Researcher: The target is a formylmethanofuran dehydrogenase subunit E domain-containing protein from Thermodesulfobacteriota.

Target sequence: MRSDASPELFDLLARLHGHRCPMSILGARLGLAAVEALAPLPDRKRRGRYLHRTCALDGVQVTTGCTLGNGNLEVVPRGRHRLELGLEGEPLRVAAELTEEALARGRAWLEAGRDEAILRALERCDPDEILRVERIG

Starting nanobody, with both chains numbered sequentially: QVQLQESGGGLVQPGGSLRLSCAASGSVSSIYAAGWYRQAPGKQREPVAISIGNVFEQYAEPVKGRFTISRDNAQNKVYLQMNSLKPEDTAVYYCWLRVRGSLEYSWGQGTQVTVSS

Backbone model:
Amino acid sequence: MRSDASPELFDLLARLHGHRCPMSILGARLGLAAVEALAPLPDRKRRGRYLHRTCALDGVQVTTGCTLGNGNLEVVPRGRHRLELGLEGEPLRVAAELTEEALARGRAWLEAGRDEAILRALERCDPDEILRVERIG
Amino acid sequence: QVQLQESGGGLVQPGGSLRLSCAASGSVSSIYAAGWYRQAPGKQREPVAISIGNVFEQYAEPVKGRFTISRDNAQNKVYLQMNSLKPEDTAVYYCWLRVRGSLEYSWGQGTQVTVSS
């Protein structure tokens, strides 16, 4: 297994998204966390629901394989930075949601003149600093 | 580089209990995510239990209420307590984990559990 997918993943994300920004990076972090929590059947296709229409969608799509194009990602705008994930054909089982700290770091990036060090920190920081994972139901 | 070694497997009668242990060594920082998979002869590997961030736990349906994942972060160990064992629990059990600050998973070699009368 590849030991560090961070540089390739976030470079791919930046090319797909058109630039590097906190919300697209945080979307990828949500996807990685939710996929990890769902890992009971890693060979199965996944389906997902994201509760906000933001730049995070590109990060979610790249990490989960759930896309609007393949029909496995649904966007349900509720103003929540929350990804709900399950196996295709089954109920959604896990969720990952951004913390207020994650959002604050995004604002700090803009206030700091788009400081790239903040972006690198979001790519690498402990998940507990930026998101929470829970079971659905 | 983290190496994992499982222990605690063996032969047990139906209704019995076993406690599997997974010891991590090498460049082990704090454990973030850990879990157990199992593989019975002729079947695909399937998840059994997962623990993330010390607050999230999830179990495969066939083992809910009978198996408990736990860990000792100070000693870098992960456990699977298996109670009320059934013949269908017979499998090789593999532990895995990921340390904080890494996207790399480490896997054990597996330990055999056989439930038979």
């Amino acid at each position: 297994m590849r030991s560090d997918a961070s540089p390739e993943l976030f470079d791919l994300l930046a090319r797909l998204h058109g630039h590097r920004c906190p919300m697209s990076i945080l979307g990828a972090r949500l996807g990685l966390a939710a996929v990890e929590a769902l890992a009971p059947l890693p060979d199965r296709k996944r389906r997902g629901r994201y509760l906000h229409r933001t730049c995070a969608l590109d990060g979610v799509q790249v990490t989960t394989g759930c896309t609007l194009g393949n029909g496995n990602l649904e966007v349900v705008p509720r103003g929540r930075h929350r990804l709900e994930l399950g196996l295709e054909g089954e109920p959604l089982r896990v969720a990952a949601e951004l913390t207020e700290e994650a959002l604050a770091r995004g604002r700090a990036w803009l206030e700091a003149g788009r400081d790239e060090a903040i972006l690198r920190a979001l790519e690498r920081c402990d998940p507990d600093e930026i998101l929470r994972v829970e079971r659905i139901g | 580089q983290v190496q994992l070694q499982e222990s605690g497997g063996g032969l047990v009668q139906p209704g019995g209990s076993l406690r599997l242990s997974c010891a991590a060594s090498g460049s082990v920082s704090s454990i973030y995510a850990a879990g157990w998979y199992r593989q019975a002869p002729g079947k695909q590997r399937e998840p059994v239990a997962i623990s993330i961030g010390n607050v999230f736990e999830q179990y495969a349906e066939p083992v809910k209420g009978r198996f408990t994942i736990s860990r000792d972060n100070a000693q870098n160990k992960v456990y699977l307590q298996m109670n009320s064992l059934k013949p269908e629990d017979t499998a090789v059990y593999y532990c895995w984990l990921r340390v904080r600050g890494s996207l790399e998973y480490s896997w054990g070699q597996g330990t055999q559990v056989t439930v038979s009368s």

Modeller: All structures and mutation effects here are inferred from computed predictions, not measured.

Researcher: The first candidate changes binder Gln58 to Leu, Ser102 to Gln and Tyr105 to Asn. What happens?

Modeller: Gln58 grazes target Ala37, Arg93, Val94 and Arg135, while Ser102 has no steady partner. Tyr105, in CDR3, lies against target Met1 and Glu36 and hydrogen-bonds to the latter. Computed binding goes down sharply, leaving no reliable pose. Asn may be too short to replace the ring.

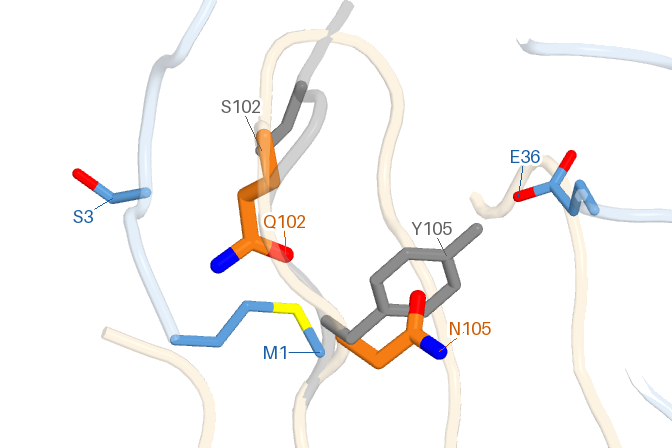
Tyr105 to Asn and Ser102 to Gln on the earlier pose, with old side chains gray, new ones orange and target Met1, Ser3 and Glu36 blue. The close-ups each come from a single predicted structure, whose polar contacts are dashed; only those that persist from model to model count as bonds in the text.

Researcher: What about Ser29 to Gly with Tyr105 to Gly?

Modeller: Ser29, in CDR1, makes no lasting contact, whereas Tyr105 holds target Glu36. The predicted effect is negative, and the binder's placement is uncertain. Losing the ring is a plausible cause.

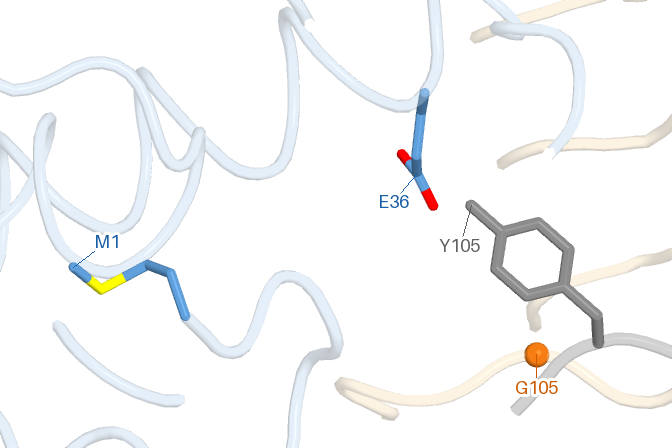
Tyr105 to Gly beside target Met1 and Glu36.

Researcher: And Tyr32 to Leu with Arg98 to Ile?

Modeller: Tyr32, in CDR1, rests on target Pro127, and Arg98, in CDR3, forms a salt bridge with target Glu36. This comes out far behind in the prediction. Ile cannot pair with a carboxylate, and Leu may fit proline less well than an aromatic face does.

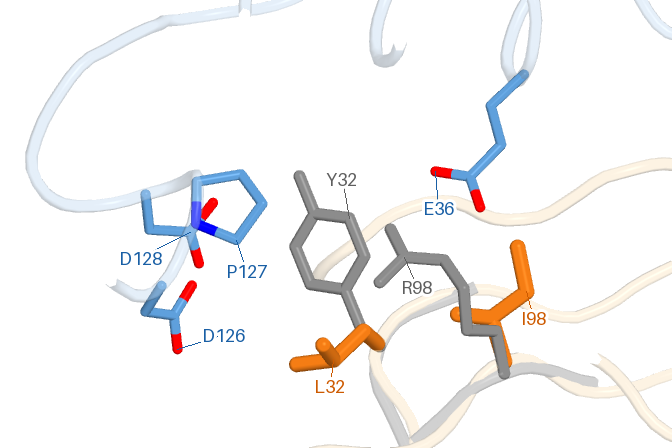
Tyr32 to Leu and Arg98 to Ile on the earlier pose, near target Glu36 and Pro127.

Researcher: How do Ala33 to Ser, Glu57 to Tyr and Tyr105 to Ile fare?

Modeller: Binder Ala33 and Tyr105 both touch target Glu36, while Glu57 brushes target Arg135. Computed binding drops steeply, possibly because the packing around that glutamate is disturbed.

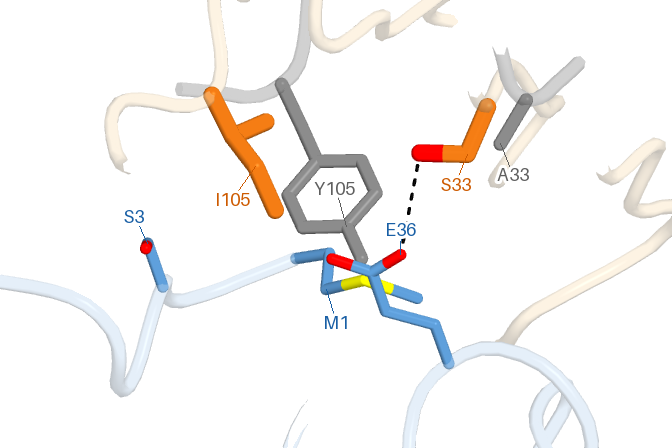
Tyr105 to Ile and Ala33 to Ser near target Met1, Ser3 and Glu36.

Researcher: What of Ile52 to Leu with Glu104 to Pro?

Modeller: Ile52, in CDR2, sits against target Glu36 and Ala37, and Glu104 meets target Ser3. The predicted effect is strongly negative. Leucine's different branching may suit that helix poorly, or proline may distort CDR3.

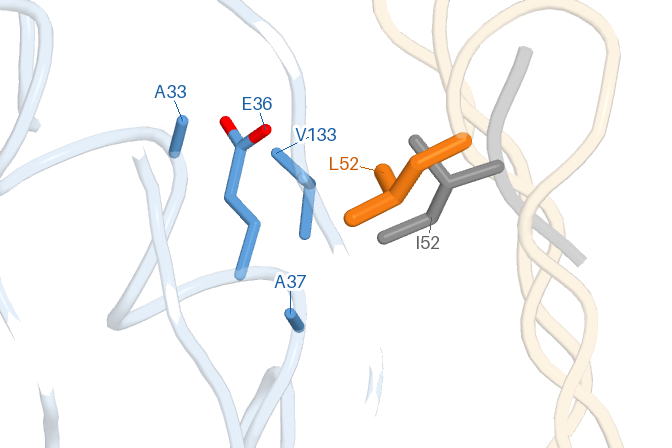
Ile52 to Leu among target Ala33, Glu36, Ala37 and Val133.

Researcher: And Gly53 to Tyr with Tyr59 to Ile?

Modeller: Both are in CDR2, where Gly53 skims target Asp128 and Tyr59 has no steady partner. Computed binding goes up sharply, so this becomes the incumbent, the base for further mutations. The pose shifts, and Tyr53 lies against target Asp126. Binder Tyr32 gains hydrogen bonds to the backbone of target Arg124 and Cys125, and Ile52 reaches target Ala33. Ile59 makes no lasting contact, so the added ring seems the likelier contributor, though neither mutation is tested alone.

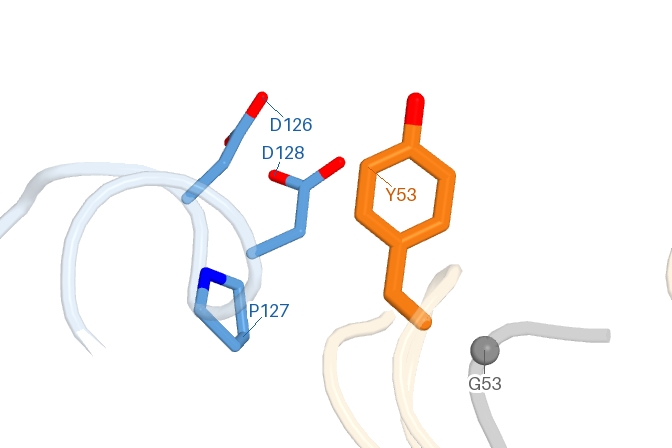
Gly53 to Tyr beside target Asp126, Pro127 and Asp128.

Researcher: What do Tyr32 to Ser, Asn54 to Gln and Phe56 to Gln do?

Modeller: Tyr32 makes those backbone bonds, Asn54 hydrogen-bonds to target Asp128, and Phe56 covers target Ala37, Val133 and Glu134. The candidate falls far behind the incumbent in the prediction, plausibly because smaller polar groups cannot replace the aromatic packing.

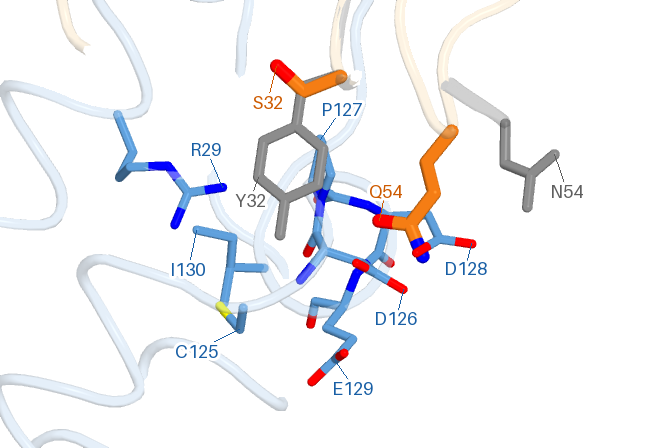
Tyr32 to Ser and Asn54 to Gln on the earlier pose, near target Cys125 through Asp128.

Researcher: How about Ile50 to Leu with Arg98 to Thr?

Modeller: Ile50, in CDR2, touches target Ala37 and Ala39. Arg98 leans on target Leu32 and pairs with target Glu36. Computed binding goes far down. I suspect the lost charge pair, although Leu could also contribute.

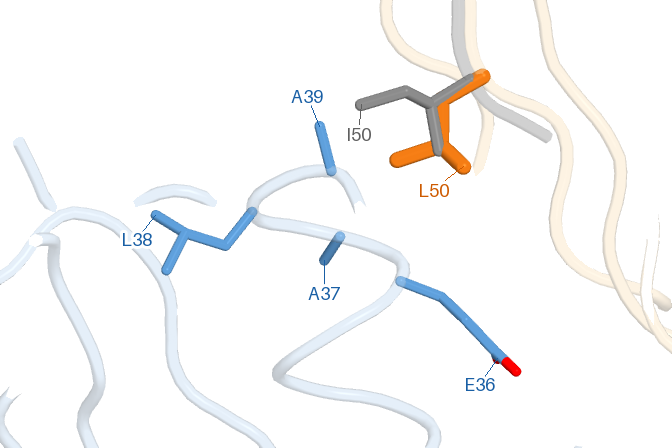
Ile50 to Leu on the earlier pose, near target Ala37 and Ala39.

Researcher: And Tyr32 to Ser with Tyr105 to Thr?

Modeller: Tyr32 runs along target Arg124 through Pro127, while Tyr105 now spans target Glu36 and Pro40. The predicted effect is heavily negative. Both replacements keep a hydroxyl, but probably lack the reach and flat surface of tyrosine.

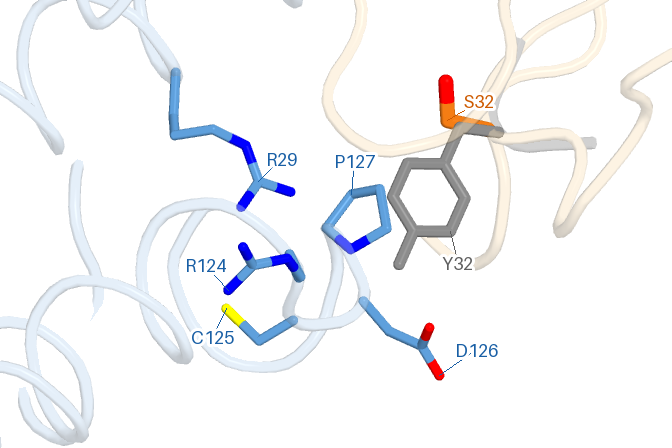
Tyr32 to Ser on the earlier pose, near target Arg124 through Pro127.

Researcher: What follows from Tyr32 to Asn, Gln58 to Ala and Tyr105 to Asn?

Modeller: The tyrosines have those same partners, and Gln58 rests on target Arg135. This also lands far behind in the prediction, suggesting that hydrogen-bonding ability alone does not substitute for the rings.

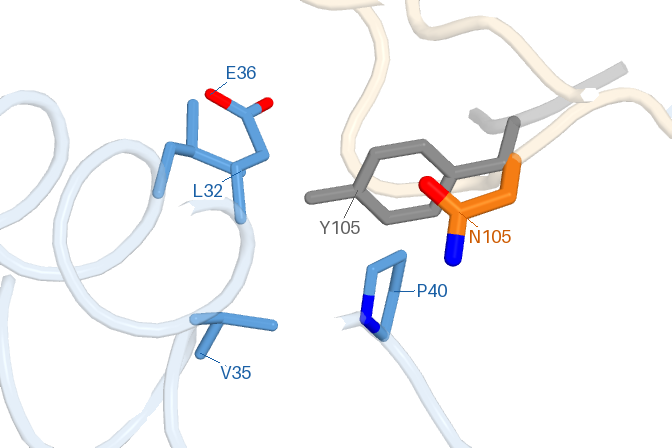
Tyr105 to Asn on the earlier pose, near target Glu36 and Pro40.

Researcher: What about Ile50 to Arg, Gln58 to Asn and Leu103 to Phe?

Modeller: Ile50 meets target Ala37 and Ala39, Gln58 meets target Arg135, and Leu103, in CDR3, touches target Leu9 and Phe10. The predicted effect is positive, making this the incumbent. Arg50 keeps the packing and hydrogen-bonds to the backbone of target Ala37. Phe103 lies against target Glu8, Leu9 and Leu32, while Asn58 only grazes target Arg135.

Binder Tyr53 also gains a hydrogen bond to target Asp126 and contact with Pro127. Together these gains may outweigh binder Tyr37 losing its bond to the target Pro40 backbone and Val55 leaving target Arg132.

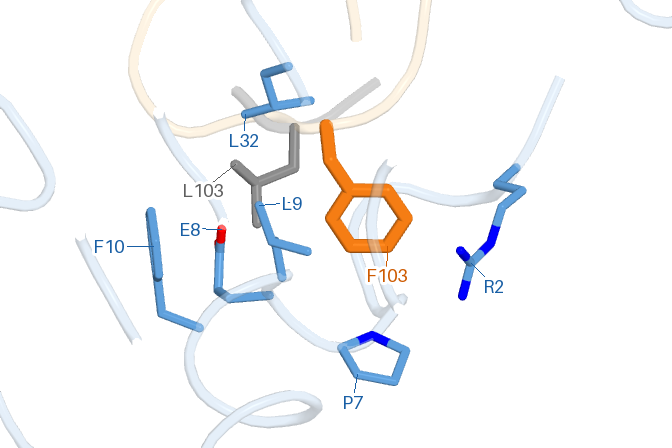
Leu103 to Phe among target Glu8, Leu9, Phe10 and Leu32.

Researcher: And Tyr53 to Arg, Asn58 to Arg and Tyr105 to Gly?

Modeller: The tyrosines hydrogen-bond to target Asp126 and Glu36 respectively, and Asn58 is near target Arg135. Computed binding falls sharply. Both rings are gone, and Arg58 might be repelled by the target's arginine.

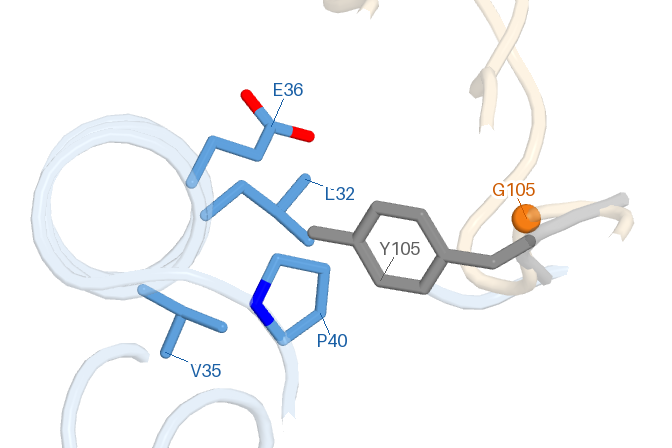
Tyr105 to Gly on the earlier pose, near target Glu36 and Pro40.

Researcher: How do Tyr32 to Leu, Phe56 to Leu and Arg100 to Lys compare?

Modeller: Tyr32 holds target Arg124 through Pro127, Phe56 bridges target Ala37 and the strand from Val133 to Arg135, and Arg100 brushes target Arg124. The candidate comes out far behind in the prediction. Hydrophobicity alone may be insufficient at the aromatic positions.

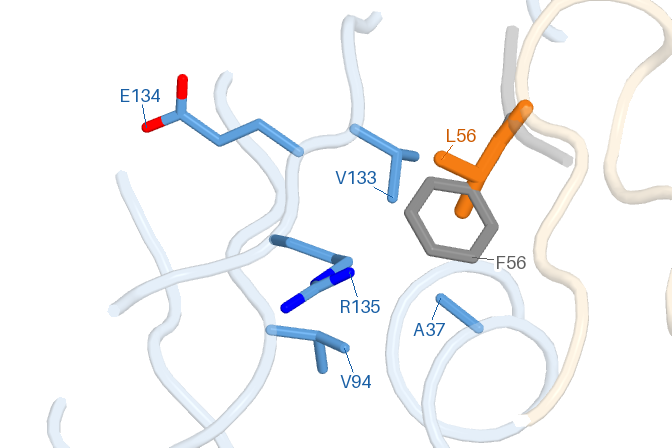
Phe56 to Leu on the earlier pose, near target Ala37 and Val133 through Arg135.

Researcher: What of Ala33 to Ile, Ile52 to Pro and Arg100 to His?

Modeller: Binder Ala33 touches target Glu36, Ile52 covers target Ala33, Glu36 and Ala37, and Arg100 skims target Arg124. The predicted effect is strongly negative. Ile33 may crowd the helix, and proline may bend CDR2.

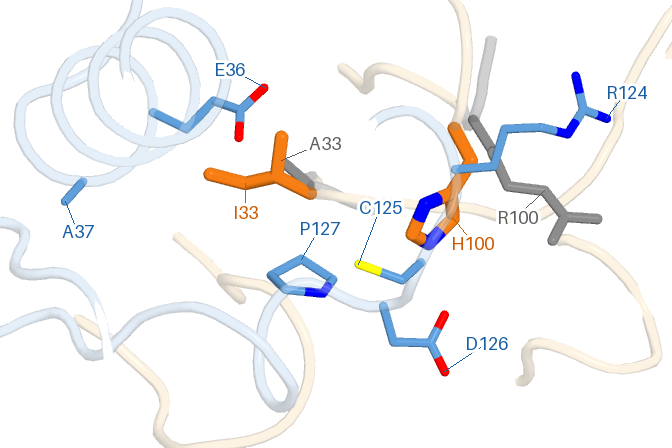
Arg100 to His and Ala33 to Ile on the earlier pose, near target Glu36 and Arg124.

Researcher: And Ile52 to Val, Val55 to Pro and Phe56 to Val?

Modeller: Ile52 and Phe56 share target Ala37, while Val55 touches target Pro127, Asp128 and Val133. Computed binding goes down steeply. Shorter side chains could leave gaps against the helix and strand, and proline restricts the loop.

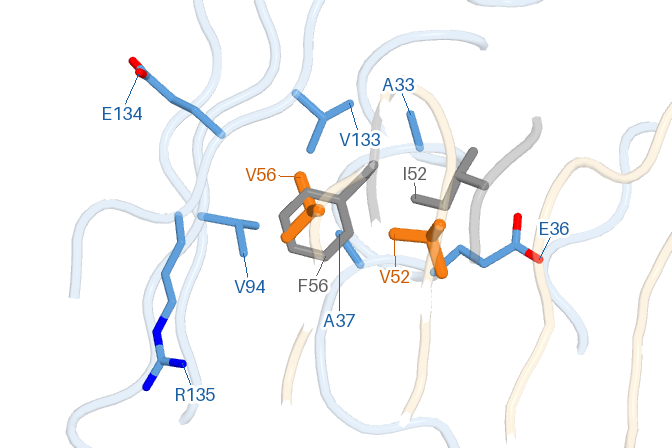
Phe56 to Val and Ile52 to Val near target Glu36, Ala37 and Val133.

Researcher: What happens with Tyr53 to Trp, Val55 to Ala and Arg98 to Tyr?

Modeller: Tyr53 bonds to target Asp126, Val55 sits by target Pro127 and Asp128, and Arg98 pairs with target Glu36. This ends far behind in the prediction. The missing salt bridge is again a suspect, as is tryptophan's bulk.

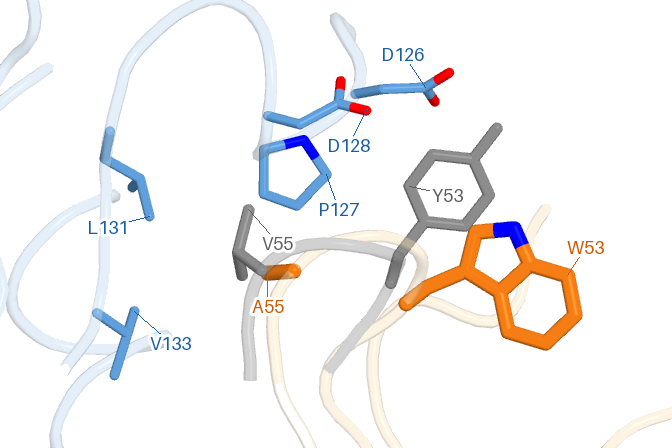
Tyr53 to Trp and Val55 to Ala on the earlier pose, near target Asp126 through Asp128.

Researcher: And Arg50 to Ile with Tyr105 to Asp?

Modeller: Arg50 bonds to the target Ala37 backbone, and Tyr105 covers target Glu36 and Pro40. The predicted effect is heavily negative. Ile50 serves in earlier incumbents, so the likelier problem is exchanging a ring for a negative charge beside the glutamate.

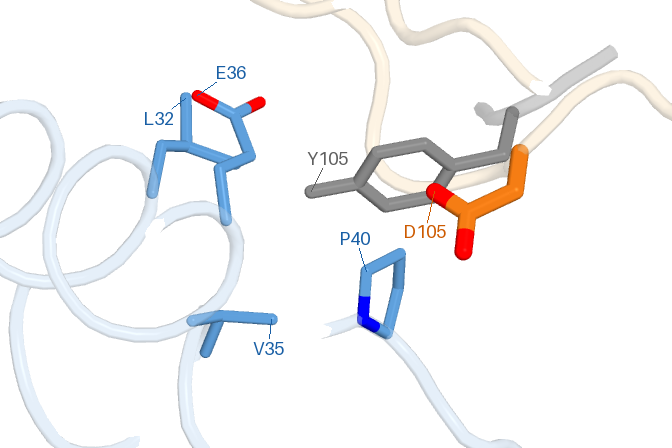
Tyr105 to Asp on the earlier pose, near target Glu36 and Pro40.

Researcher: How about Arg50 to Val, Val55 to Ala and Phe103 to Ala?

Modeller: Arg50 makes that backbone bond, Val55 touches target Pro127, Asp128 and Val133, and Phe103 meets target Glu8, Leu9 and Leu32. The candidate comes out ahead in the prediction and becomes the incumbent. In a shifted pose, Val50 still touches target Ala37 and Ala39, while Ala55 has no steady partner. Ala103 rests on target Ala5 and Ser6 and forms a backbone-to-backbone hydrogen bond with target Ser3.

Binder Asn58 now bonds to the target Ala37 backbone, and binder Gln44 and Pro47 reach target Arg44 and Leu87 respectively. In exchange, Tyr32 and Tyr53 lose their bonds to target Cys125 and Asp126, and Ile52 leaves target Ala33. The smaller side chains may let the binder settle differently, but their individual effects are unresolved.

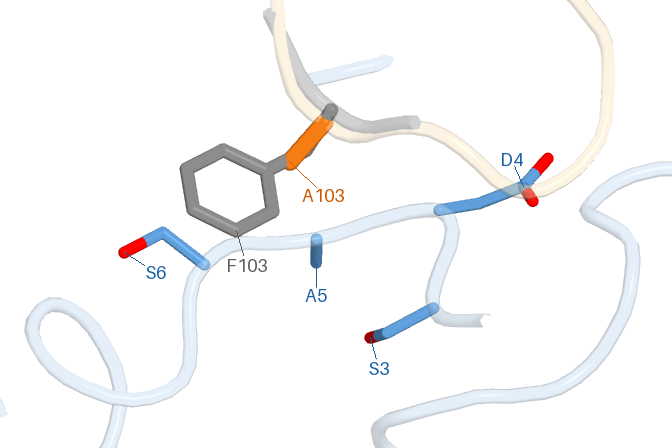
Phe103 to Ala, superimposed beside target Ser3 through Ser6.

Researcher: Which design is best overall?

Modeller: This incumbent, which is far ahead of the start in the prediction. It carries Ile50 to Val, Gly53 to Tyr, Val55 to Ala, Gln58 to Asn, Tyr59 to Ile and Leu103 to Ala.

Its sequence is: QVQLQESGGGLVQPGGSLRLSCAASGSVSSIYAAGWYRQAPGKQREPVAVSIYNAFENIAEPVKGRFTISRDNAQNKVYLQMNSLKPEDTAVYYCWLRVRGSAEYSWGQGTQVTVSS

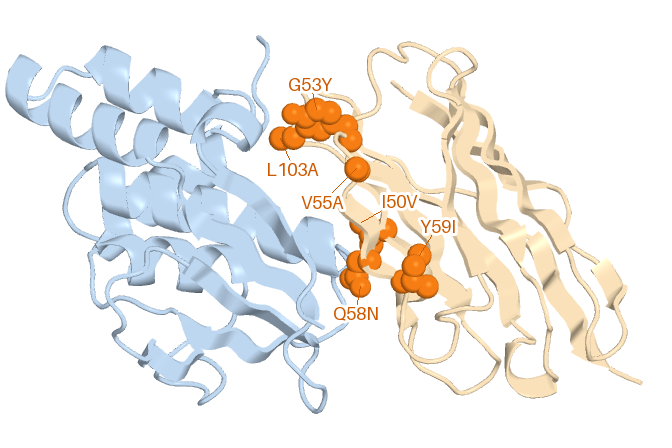
The final complex, with the target pale blue, the binder pale orange and side chains that differ from the start as orange spheres.

Researcher: What does this target want from a binder?

Modeller: The predictions favor surrounding target Glu36 with a positive Arg98, a small Ala33 and a Tyr105 that both packs and hydrogen-bonds. They favor branched Ile52 against the helix, aromatic Phe56 between helix and strand, and Tyr32 on target Pro127. Tyr53 is worth keeping with Ile59, since that pair brings the largest computed gain. At the edges of the final model, binder Arg45, Glu61 and Arg100 meet opposite charges on target Asp43, Arg93 and Asp126 respectively.

Binder positions 50, 55 and 103 accept different sizes, with small residues favored in combination and the CDR3 backbone bonding to the target's N-terminal segment. The predictions discourage removing the rings at 32, 56 and 105, losing the charge at 98, or putting proline into the contacting loops. Because every candidate combines mutations, these preferences for single positions remain inferences.